# Editing a minibinder against a Bacteroidota nitroreductase domain-containing protein

The target is a nitroreductase domain-containing protein from Bacteroidota.

Target sequence: MKKNNRRFFLKNITFAAFSLSFFSPFKSIFGTANNLPPSWIELLEIAKWAPTIHNLQPQKLKIISKTEAHLFYNPKRLLPIGDPQSVFATVAMGIFIEYLSIAAGHFGYEVNLIETFEDISINQSEDKLFGRLKLSKRTKKEPLDRSLITKRRTSRRKYNGKPVSNHLLKSLENENAKFNNEFFHTSEKKSIDLIKKINQEALFDDLDNTPIRKELDNLFRYNKKNAESKKDGLWAKCMGFSGMLLKSVFQNHEKWTKGINKILLKETYMSSFQGTSTVGWFGGDFKNTIDYLNCGKMMARCWLLITKEGAFIQPFGSLVTNEKANKKINSVFTQPTGEKEIWMIFRLGYSKEPAKSFRLATQDYLINS

Starting binder: SRKERLIKLLRRLEEGAPEEEKEQIRYAIRLVRNVSDDNYKTLVKWIVGELTRDDDDVDEDEAEKIAKRILNS

Here is the predicted structure of the unmutated complex.
């Protein structure tokens, strides 16, 4: 046997043994299955994958007992320019609570918000108590599997044009009705093209708004190393843009405001929406914290229904938050009944698997004491 | 010239590209022909960004290196 073959063999054995020890499951059985309440840490490990505005992850838990936790928010992880009344931070809090409850459903339990305090506000210097959570046994089985929470993705990639099923559309309609919301959608090419154009105008209007642009520049993660280190914000890979290009747009904005460069940026934006077969929107009561939490719970469940069908969404946040664009879109969209408002607009469809955003370590969501 | 070298690179990329991608590359070539010296760097970043952003085989660091190599050539 030649010495080179022996050396190569020993190298590969050492590497394989090292890999095997890291791939060993750490599955240990703590107590009896489904007869014990889950820990808050187990629930948080799943629910931290909830979407938050710009992946800011403001939610925190203080564990009080096996069945009670206090829900706080970190005001430094709010969005003072883009979400000055913390409306969408509150929607995201509703998503987080619902995913805690769906995660608890694996064990036959649920999580309920039993008390709220002051509204979420940017005018805080320290972590602020928002509400109280109670873990209790379910009377009805949770139909949504917790694995959908970690599978869920926003996709800002090109879609493939495949229409979504009538089953999914009906599921979204039914879920909206359970939450006193209304689901609308269109697959008409003229309507989708108009929506894309209005959304493009909104994004350029926001780019011309220096406070908004500077806030976003601080939240973009222009490469993987920065995104992985920060574990928050808008990673360019998840945004579907080159980090190099996105950095130039936000840090050298003047280069992109006129001439051929503006045209090129518009084309980059429009090409992102290729293959969009469906645009959907939600209408609901949207006046106060209770409304925002209800909308968040519904959105949480709708997103898992979409994920279960193998589909993705991309929210059109600027169509809701940009005042000019919102007026235009409301003049052409089917309006919800009564005093309900359109609060969420999105494209819905299929794409290649998008990049997965990062999350803080579970420990960083805990208030120590 | 740097423009001519970039155009040559893009034509080679066009030859290997699927038919549905060829028009995007031809458009990039037309842009390079007409770009001012003041805008060349910005256009290179745009072209490399557009050609790589949906390519799972080219990560962000590789795209940036490609753009730098083009700009330094």
């Amino acid at each position: 046997m030649k010495k080179n073959n022996r050396r190569f063999f020993l190298k590969n054995i050492t590497f394989a043994a090292f890999s095997l020890s890291f791939f060993s499951p750490f599955k240990s059985i703590f107590g009896t299955a489904n007869n014990l309440p889950p820990s808050w840490i187990e629930l948080l490990e799943i629910a931290k994958w909830a979407p938050t505005i710009h992946n800011l992850q403001p939610q925190k838990l203080k564990i009080i007992s096996k069945t009670e936790a206090h829900l706080f928010y970190n005001p430094k992880r709010l969005l003072p320019i883009g979400d000055p009344q913390s409306v969408f931070a509150t929607v995201a809090m509703g998503i987080f609570i619902e995913y805690l409850s769906i995660a608890a459903g694996h064990f036959g339990y649920e999580v309920n918000l039993i008390e709220t305090f002051e509204d979420i506000s940017i005018n805080q210097s320290e972590d602020k108590l928002f509400g109280r959570l109670k873990l209790s046994k379910r009377t009805k089985k949770e139909p949504l599997d917790r694995s959908l929470i970690t599978k869920r993705r926003t996709s800002r990639r090109k879609y493939n044009g495949k229409p979504v099923s009538n089953h999914l559309l009906k599921s979204l309609e039914n879920e909206n009705a359970k939450f006193n919301n209304e689901f609308f959608h269109t697959s008409e090419k003229k309507s989708i093209d108009l929506i894309k154009k209005i959304n493009q105008e909104a994004l350029f209007d926001d780019l011309d708004n220096t406070p908004i642009r500077k806030e976003l520049d601080n939240l973009f993660r222009y490469n993987k190393k920065n995104a992985e280190s920060k574990k928050d914000g808008l990673w360019a890979k998840c945004m579907g843009f080159s980090g190099m290009l996105l950095k130039s747009v936000f840090q050298n904005h003047e280069k992109w405001t006129k001439g051929i460069n503006k045209i090129l940026l518009k084309e980059t934006y429009m090409s992102s929406f290729q293959g969009t077969s469906t645009v959907g929107w939600f209408g609901g009561d949207f006046k106060n914290t209770i409304d925002y939490l209800n909308c968040g719970k519904m959105m949480a469940r709708c997103w898992l229904l979409i994920t279960k069908e193998g589909a993705f969404i991309q929210p059109f946040g600027s169509l809701v938050t940009n005042e000019k664009a919102n007026k235009k879109i409301n003049s052409v969209f089917t309006q919800p009944t009564g005093e309900k408002e359109i609060w969420m607009i999105f494209r819905l469809g299929y794409s290649k698997e998008p990049a997965k955003s990062f999350r803080l370590a579970t420990q960083d969501y805990l208030i120590n004491s | 010239s740097r423009k001519e070298r970039l155009i040559k690179l893009l034509r080679r990329l066009e030859e290997g590209a699927p038919e549905e991608e060829k028009e995007q590359i031809r458009y990039a070539i037309r842009l390079v022909r007409n770009v001012s010296d003041d805008n060349y760097k910005t256009l290179v970043k745009w072209i490399v960004g557009e050609l790589t952003r949906d390519d799972d085989d080219v990560d962000e660091d590789e795209a940036e290196k490609i753009a730098k190599r083009i700009l330094n050539s």

All structures and binding effects here are computed predictions, not laboratory measurements.

## Design 1: L13Y/D55N

The binder's Leu13, in helix 1, has no lasting contact, and its loop residue Asp55 grazes target Lys237. Does binding survive L13Y/D55N intact?

No, predicted binding weakens sharply, and no reliable pose emerges. Such sparse contacts do not explain the loss. The starting binder remains the incumbent, our best so far.

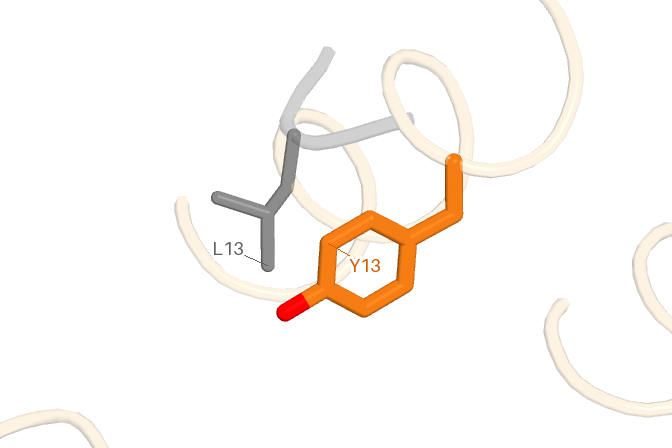
L13Y, with no target residue near enough to draw; close-ups show old side chains gray, new ones orange and target residues blue. Each close-up shows one of several predicted models, with close polar atoms joined by dashes; only those that persist from model to model count as bonds in the text.

## Design 2: R53S/E60Y

Binder loop residue Arg53 rests on target Phe241 and hydrogen-bonds to Thr268, Ser271 and Ser272. Glu60, in helix 4, meets target Asn223 and hydrogen-bonds to Lys224 and Trp235. Does R53S/E60Y strengthen binding?

No, modelled binding gets weaker. In a shifted pose, Ser53 only brushes the target, while Tyr60 lies against a patch including Tyr222 and Met244. Lost hydrogen bonds at either position could be responsible.

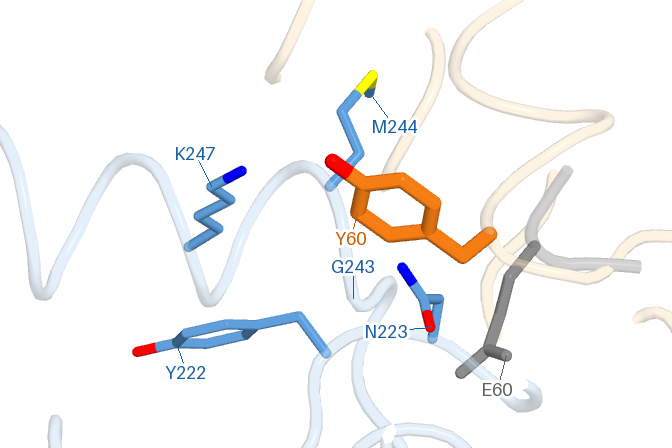
E60Y beside target Tyr222, Asn223, Gly243, Met244 and Lys247.

## Design 3: G16V/K45I/D61E

The binder's Lys45, in helix 3, leans on target Met244, while its Gly16 and Asp61 lack steady partners. Would you expect G16V/K45I/D61E to raise or lower binding?

Raise it, the prediction says, and this becomes the incumbent. The pose moves: Ile45 touches target Met244 and Leu245, Val16 reaches target Asn5, and Glu61 stays free. Isoleucine plausibly suits that hydrophobic patch better than charged lysine, though no edit is tested alone.

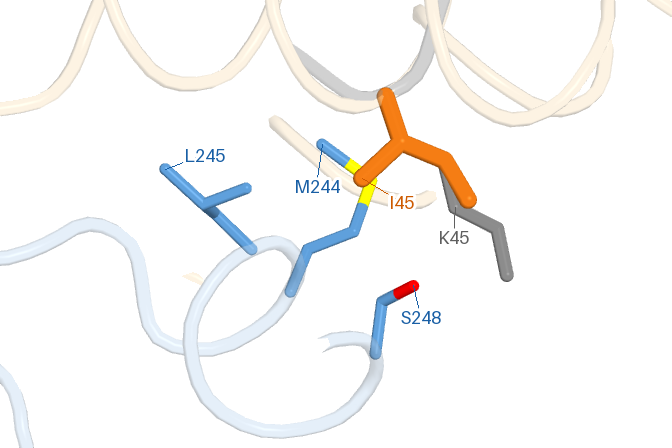
K45I beside target Met244, Leu245 and Ser248.

## Design 4: L9F/I45T

In the incumbent, Leu9 of helix 1 contacts target Phe9 and Ile13, and Ile45 covers target Met244 and Leu245. Does binding survive L9F/I45T intact?

Yes, predicted binding is about the same, so the incumbent stays. The new phenylalanine loses leucine's contacts, suggesting they are dispensable. Thr45 keeps both partners, perhaps because it too is branched and uncharged.

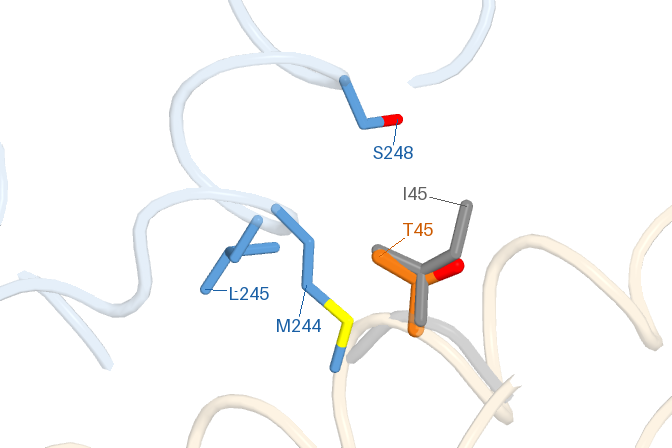
I45T beside target Met244, Leu245 and Ser248.

## Design 5: E21M/W46F/T52A

On binder helix 3, Trp46 nestles among target Leu245, Trp256 and Leu264, hydrogen-bonding to Thr268 and the Leu264 backbone, while Thr52 grazes target Leu10. Binder Glu21 forms a salt bridge with target Arg6. Does E21M/W46F/T52A strengthen binding?

No, computed binding weakens. The pose shifts, and Met21 and Ala52 find no partners. Phe46 retains the packing but lacks tryptophan's ring NH and loses the hydrogen bonds. That loss, or the missing bridge to Arg6, may account for the decline.

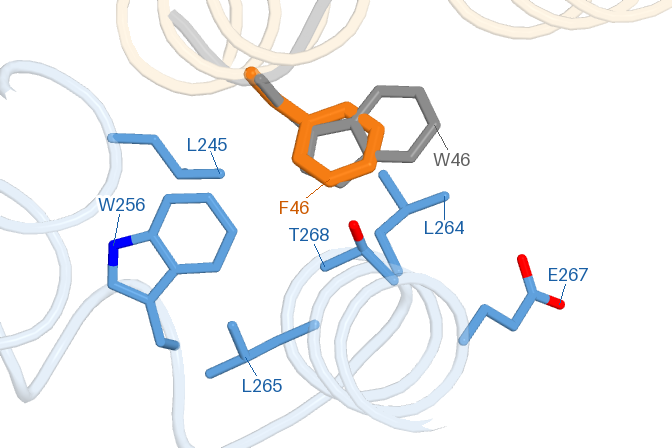
W46F among target Leu245, Trp256, Leu264 and Thr268.

## Design 6: P18A/A63L

Binder Pro18 sits in a loop without steady contact, and Ala63, in helix 4, skims target Met244. Should P18A/A63L raise or lower binding?

Neither; predicted binding holds level, and the edits are dropped. Ala18 stays free and Leu63 still only skims Met244, so the extra bulk apparently adds little.

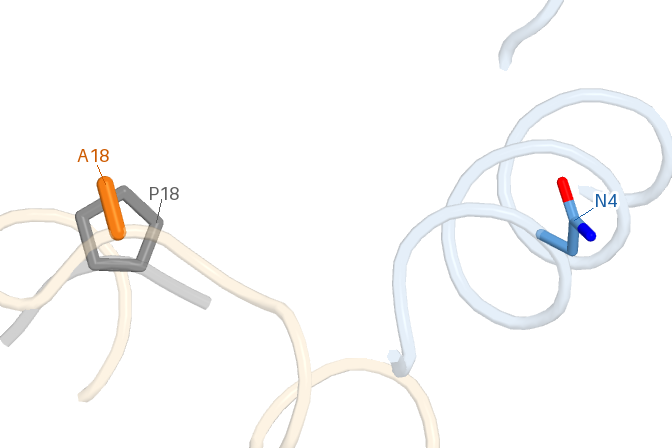
P18A near target Asn4.

## Design 7: D55N/A63R

Binder Asp55 now forms a salt bridge with target Arg7, while Ala63 hardly reaches target Met244. Does binding survive D55N/A63R intact?

Yes, and it is predicted to improve, giving a new incumbent. Asn55 lets go of Arg7, and Arg63 settles against target Ser242. As the pose shifts, binder Asp54 switches its salt bridge from target Arg157 to Lys158, and Glu60 trades a hydrogen bond to target Trp235 for one to the Gly243 backbone. Arginine's reach or this wider rearrangement may help; neither edit can claim sole credit.

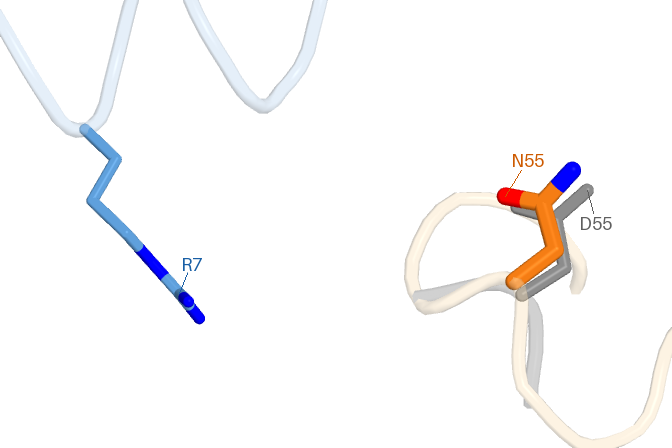
D55N near target Arg7.

## Design 8: R5K/D57E/R69D

The binder's Arg5 and Arg69 have no stable partners, and its loop residue Asp57 brushes target Lys3. Does R5K/D57E/R69D strengthen binding?

No, modelled binding stays about the same. Lys5 and Asp69 remain free. In a shifted pose, binder Glu57 and Glu21 form salt bridges with target Arg7 and Arg6, respectively. Such pairs may barely repay the cost of shedding water.

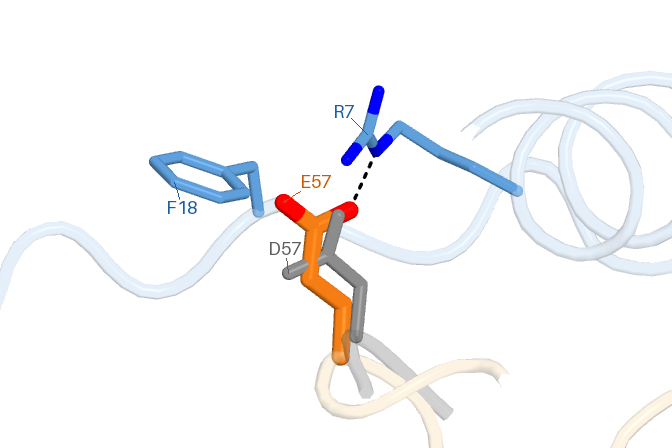
D57E near target Arg7 and Phe18.

## Design 9: L13Y/R69D

Neither Leu13 in binder helix 1 nor Arg69 in helix 4 engages the target steadily. Would L13Y/R69D raise or lower binding?

Neither, by prediction, although the pose moves and Tyr13 meets target Phe9. Notice that both edits from design 1 are now present without harm, so their effect seems to depend on the surrounding sequence.

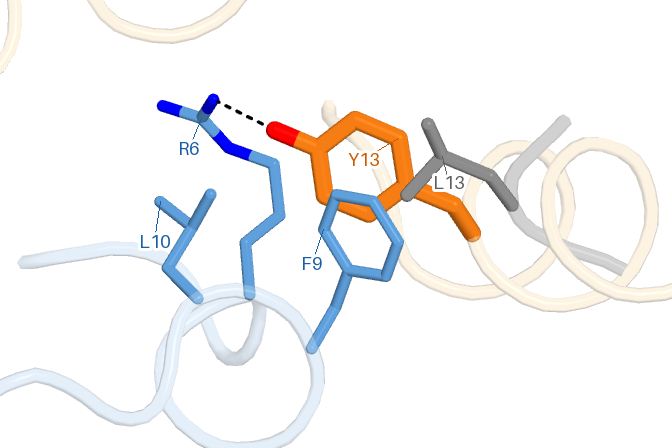
L13Y near target Arg6, Phe9 and Leu10.

## Design 10: R11K/S73M

Binder Arg11, in helix 1, and the terminal Ser73 make no lasting contacts. Does binding survive R11K/S73M intact?

Yes, computed binding is essentially unchanged, probably because neither replacement engages the target either.

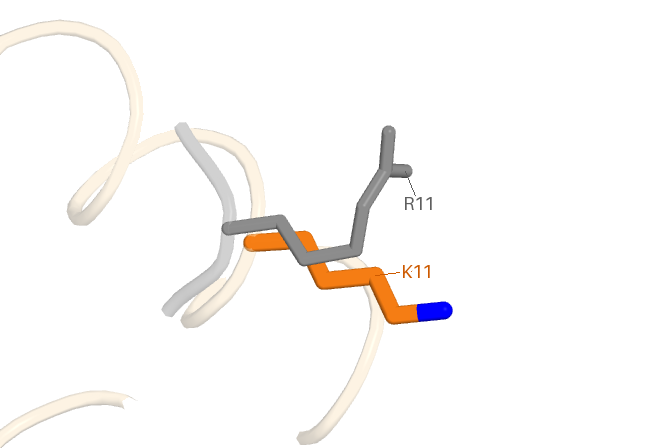
R11K, with no target residue close enough to show.

## Design 11: L31V/E50Q/E60M

Leu31, in binder helix 2, presses against target Ile260 and Leu264. Binder Glu50 hydrogen-bonds to target Thr268, and Glu60 to the backbone of Gly243 and Met244. Does L31V/E50Q/E60M strengthen binding?

No, predicted binding is far weaker, with no trustworthy pose to inspect. Valine has less reach, glutamine removes a charge, and methionine cannot match a carboxylate's hydrogen bonds; any of these could contribute.

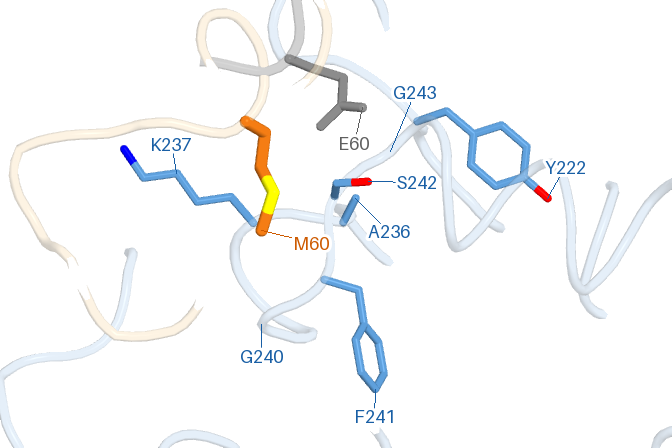
E60M near target Tyr222, Phe241, Ser242 and Gly243.

## Design 12: Y27T/L31I/E64P

On binder helix 2, Tyr27 hydrogen-bonds to target Glu267, and Leu31 contacts Ile260 and Leu264. Binder Glu64 grazes target Met244. Would you expect Y27T/L31I/E64P to raise or lower binding?

Lower it, and greatly, in the prediction. Thr27 scarcely reaches Glu267, and Ile31 leaves its hydrophobic partners for that same glutamate. Pro64 touches Met244 but may distort helix 4, where Glu60 loses its packing against Met244. Either helix could be the source of the loss.

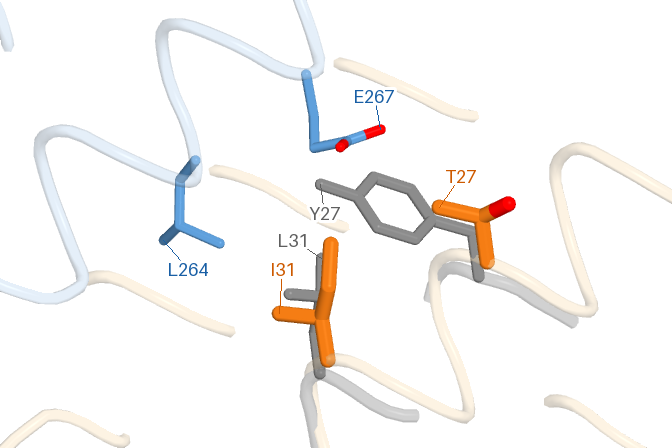
L31I and Y27T beside target Leu264 and Glu267.

## Design 13: D56E/E60D

Binder loop residue Asp56 pairs with target Arg157, while Glu60 holds the target backbone at Gly243 and Met244. Does binding survive D56E/E60D intact?

Yes, modelled binding is about level. Glu56 keeps the salt bridge, and Asp60 still hydrogen-bonds to Gly243, though not Met244. The carboxylate seems to matter more than side-chain length.

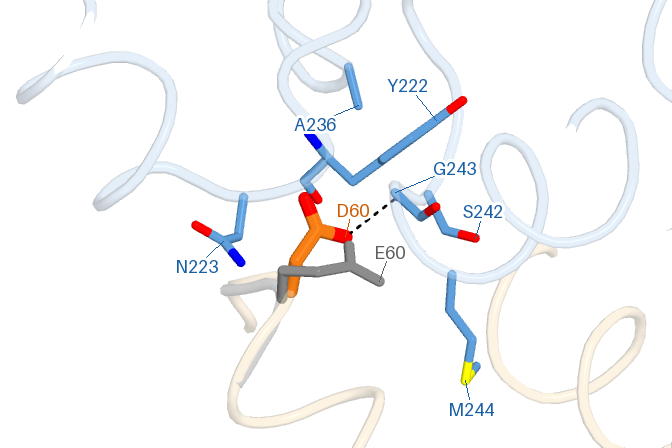
E60D beside target Asn223, Gly243 and Met244.

## Design 14: W46I/D54Y/E60L

Binder Trp46 lies among target Leu245, Trp256 and Leu264, Asp54 pairs with target Lys158, and Glu60 hydrogen-bonds to the target backbone. Does W46I/D54Y/E60L strengthen binding?

No, computed binding falls steeply, leaving no dependable pose. Removing a large ring and two carboxylates probably loosens several anchors at once.

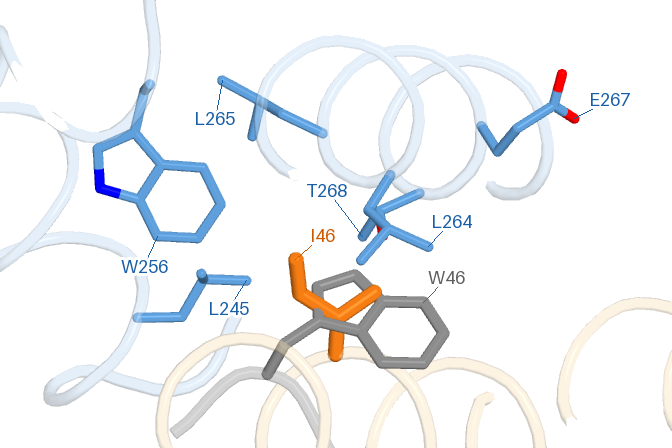
W46I among target Leu245, Trp256, Leu264 and Thr268.

## What the target wants from a binder

Design 7 is the overall best, carrying G16V/K45I/D55N/D61E/A63R, and is predicted to bind far better than the start.

Final binder: SRKERLIKLLRRLEEVAPEEEKEQIRYAIRLVRNVSDDNYKTLVIWIVGELTRDNDDVDEEEREKIAKRILNS

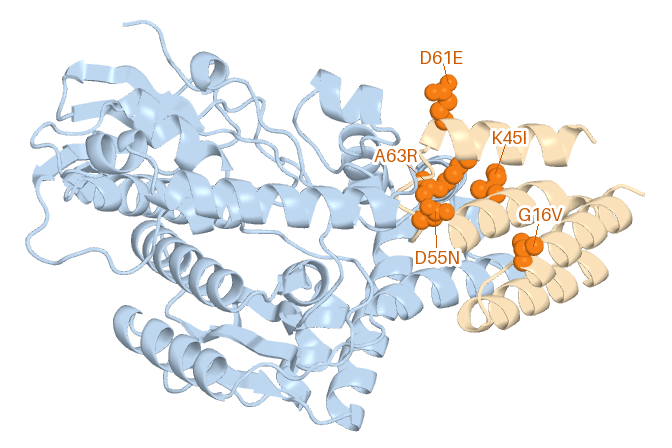
The final complex, with the target pale blue, the binder pale orange and side chains changed from the start as orange spheres.

The predictions favor a hydrophobic binder face against target Met244, Leu245, Trp256, Ile260 and Leu264. It uses tryptophan at 46 for both packing and hydrogen bonding, leucine at 31, and isoleucine or threonine at 45, supported by the unedited Val48 and Ala67.

Around that face, they favor keeping polar partners: binder Tyr27 for target Glu267, Glu50 and Arg53 for the region around target Thr268, and acids at 54 and 56 for target Lys158 and Arg157. Binder position 60 suits either acid, facing the target backbone, and arginine at 63 accompanies a gain.

Designs that remove the acid at 60, shrink Trp46 or Arg53, replace Leu31 or put proline in helix 4 all fare worse in prediction, though always alongside other edits. Extra contacts with target Arg6, Arg7 or Phe9 bring the best design no clear predicted benefit.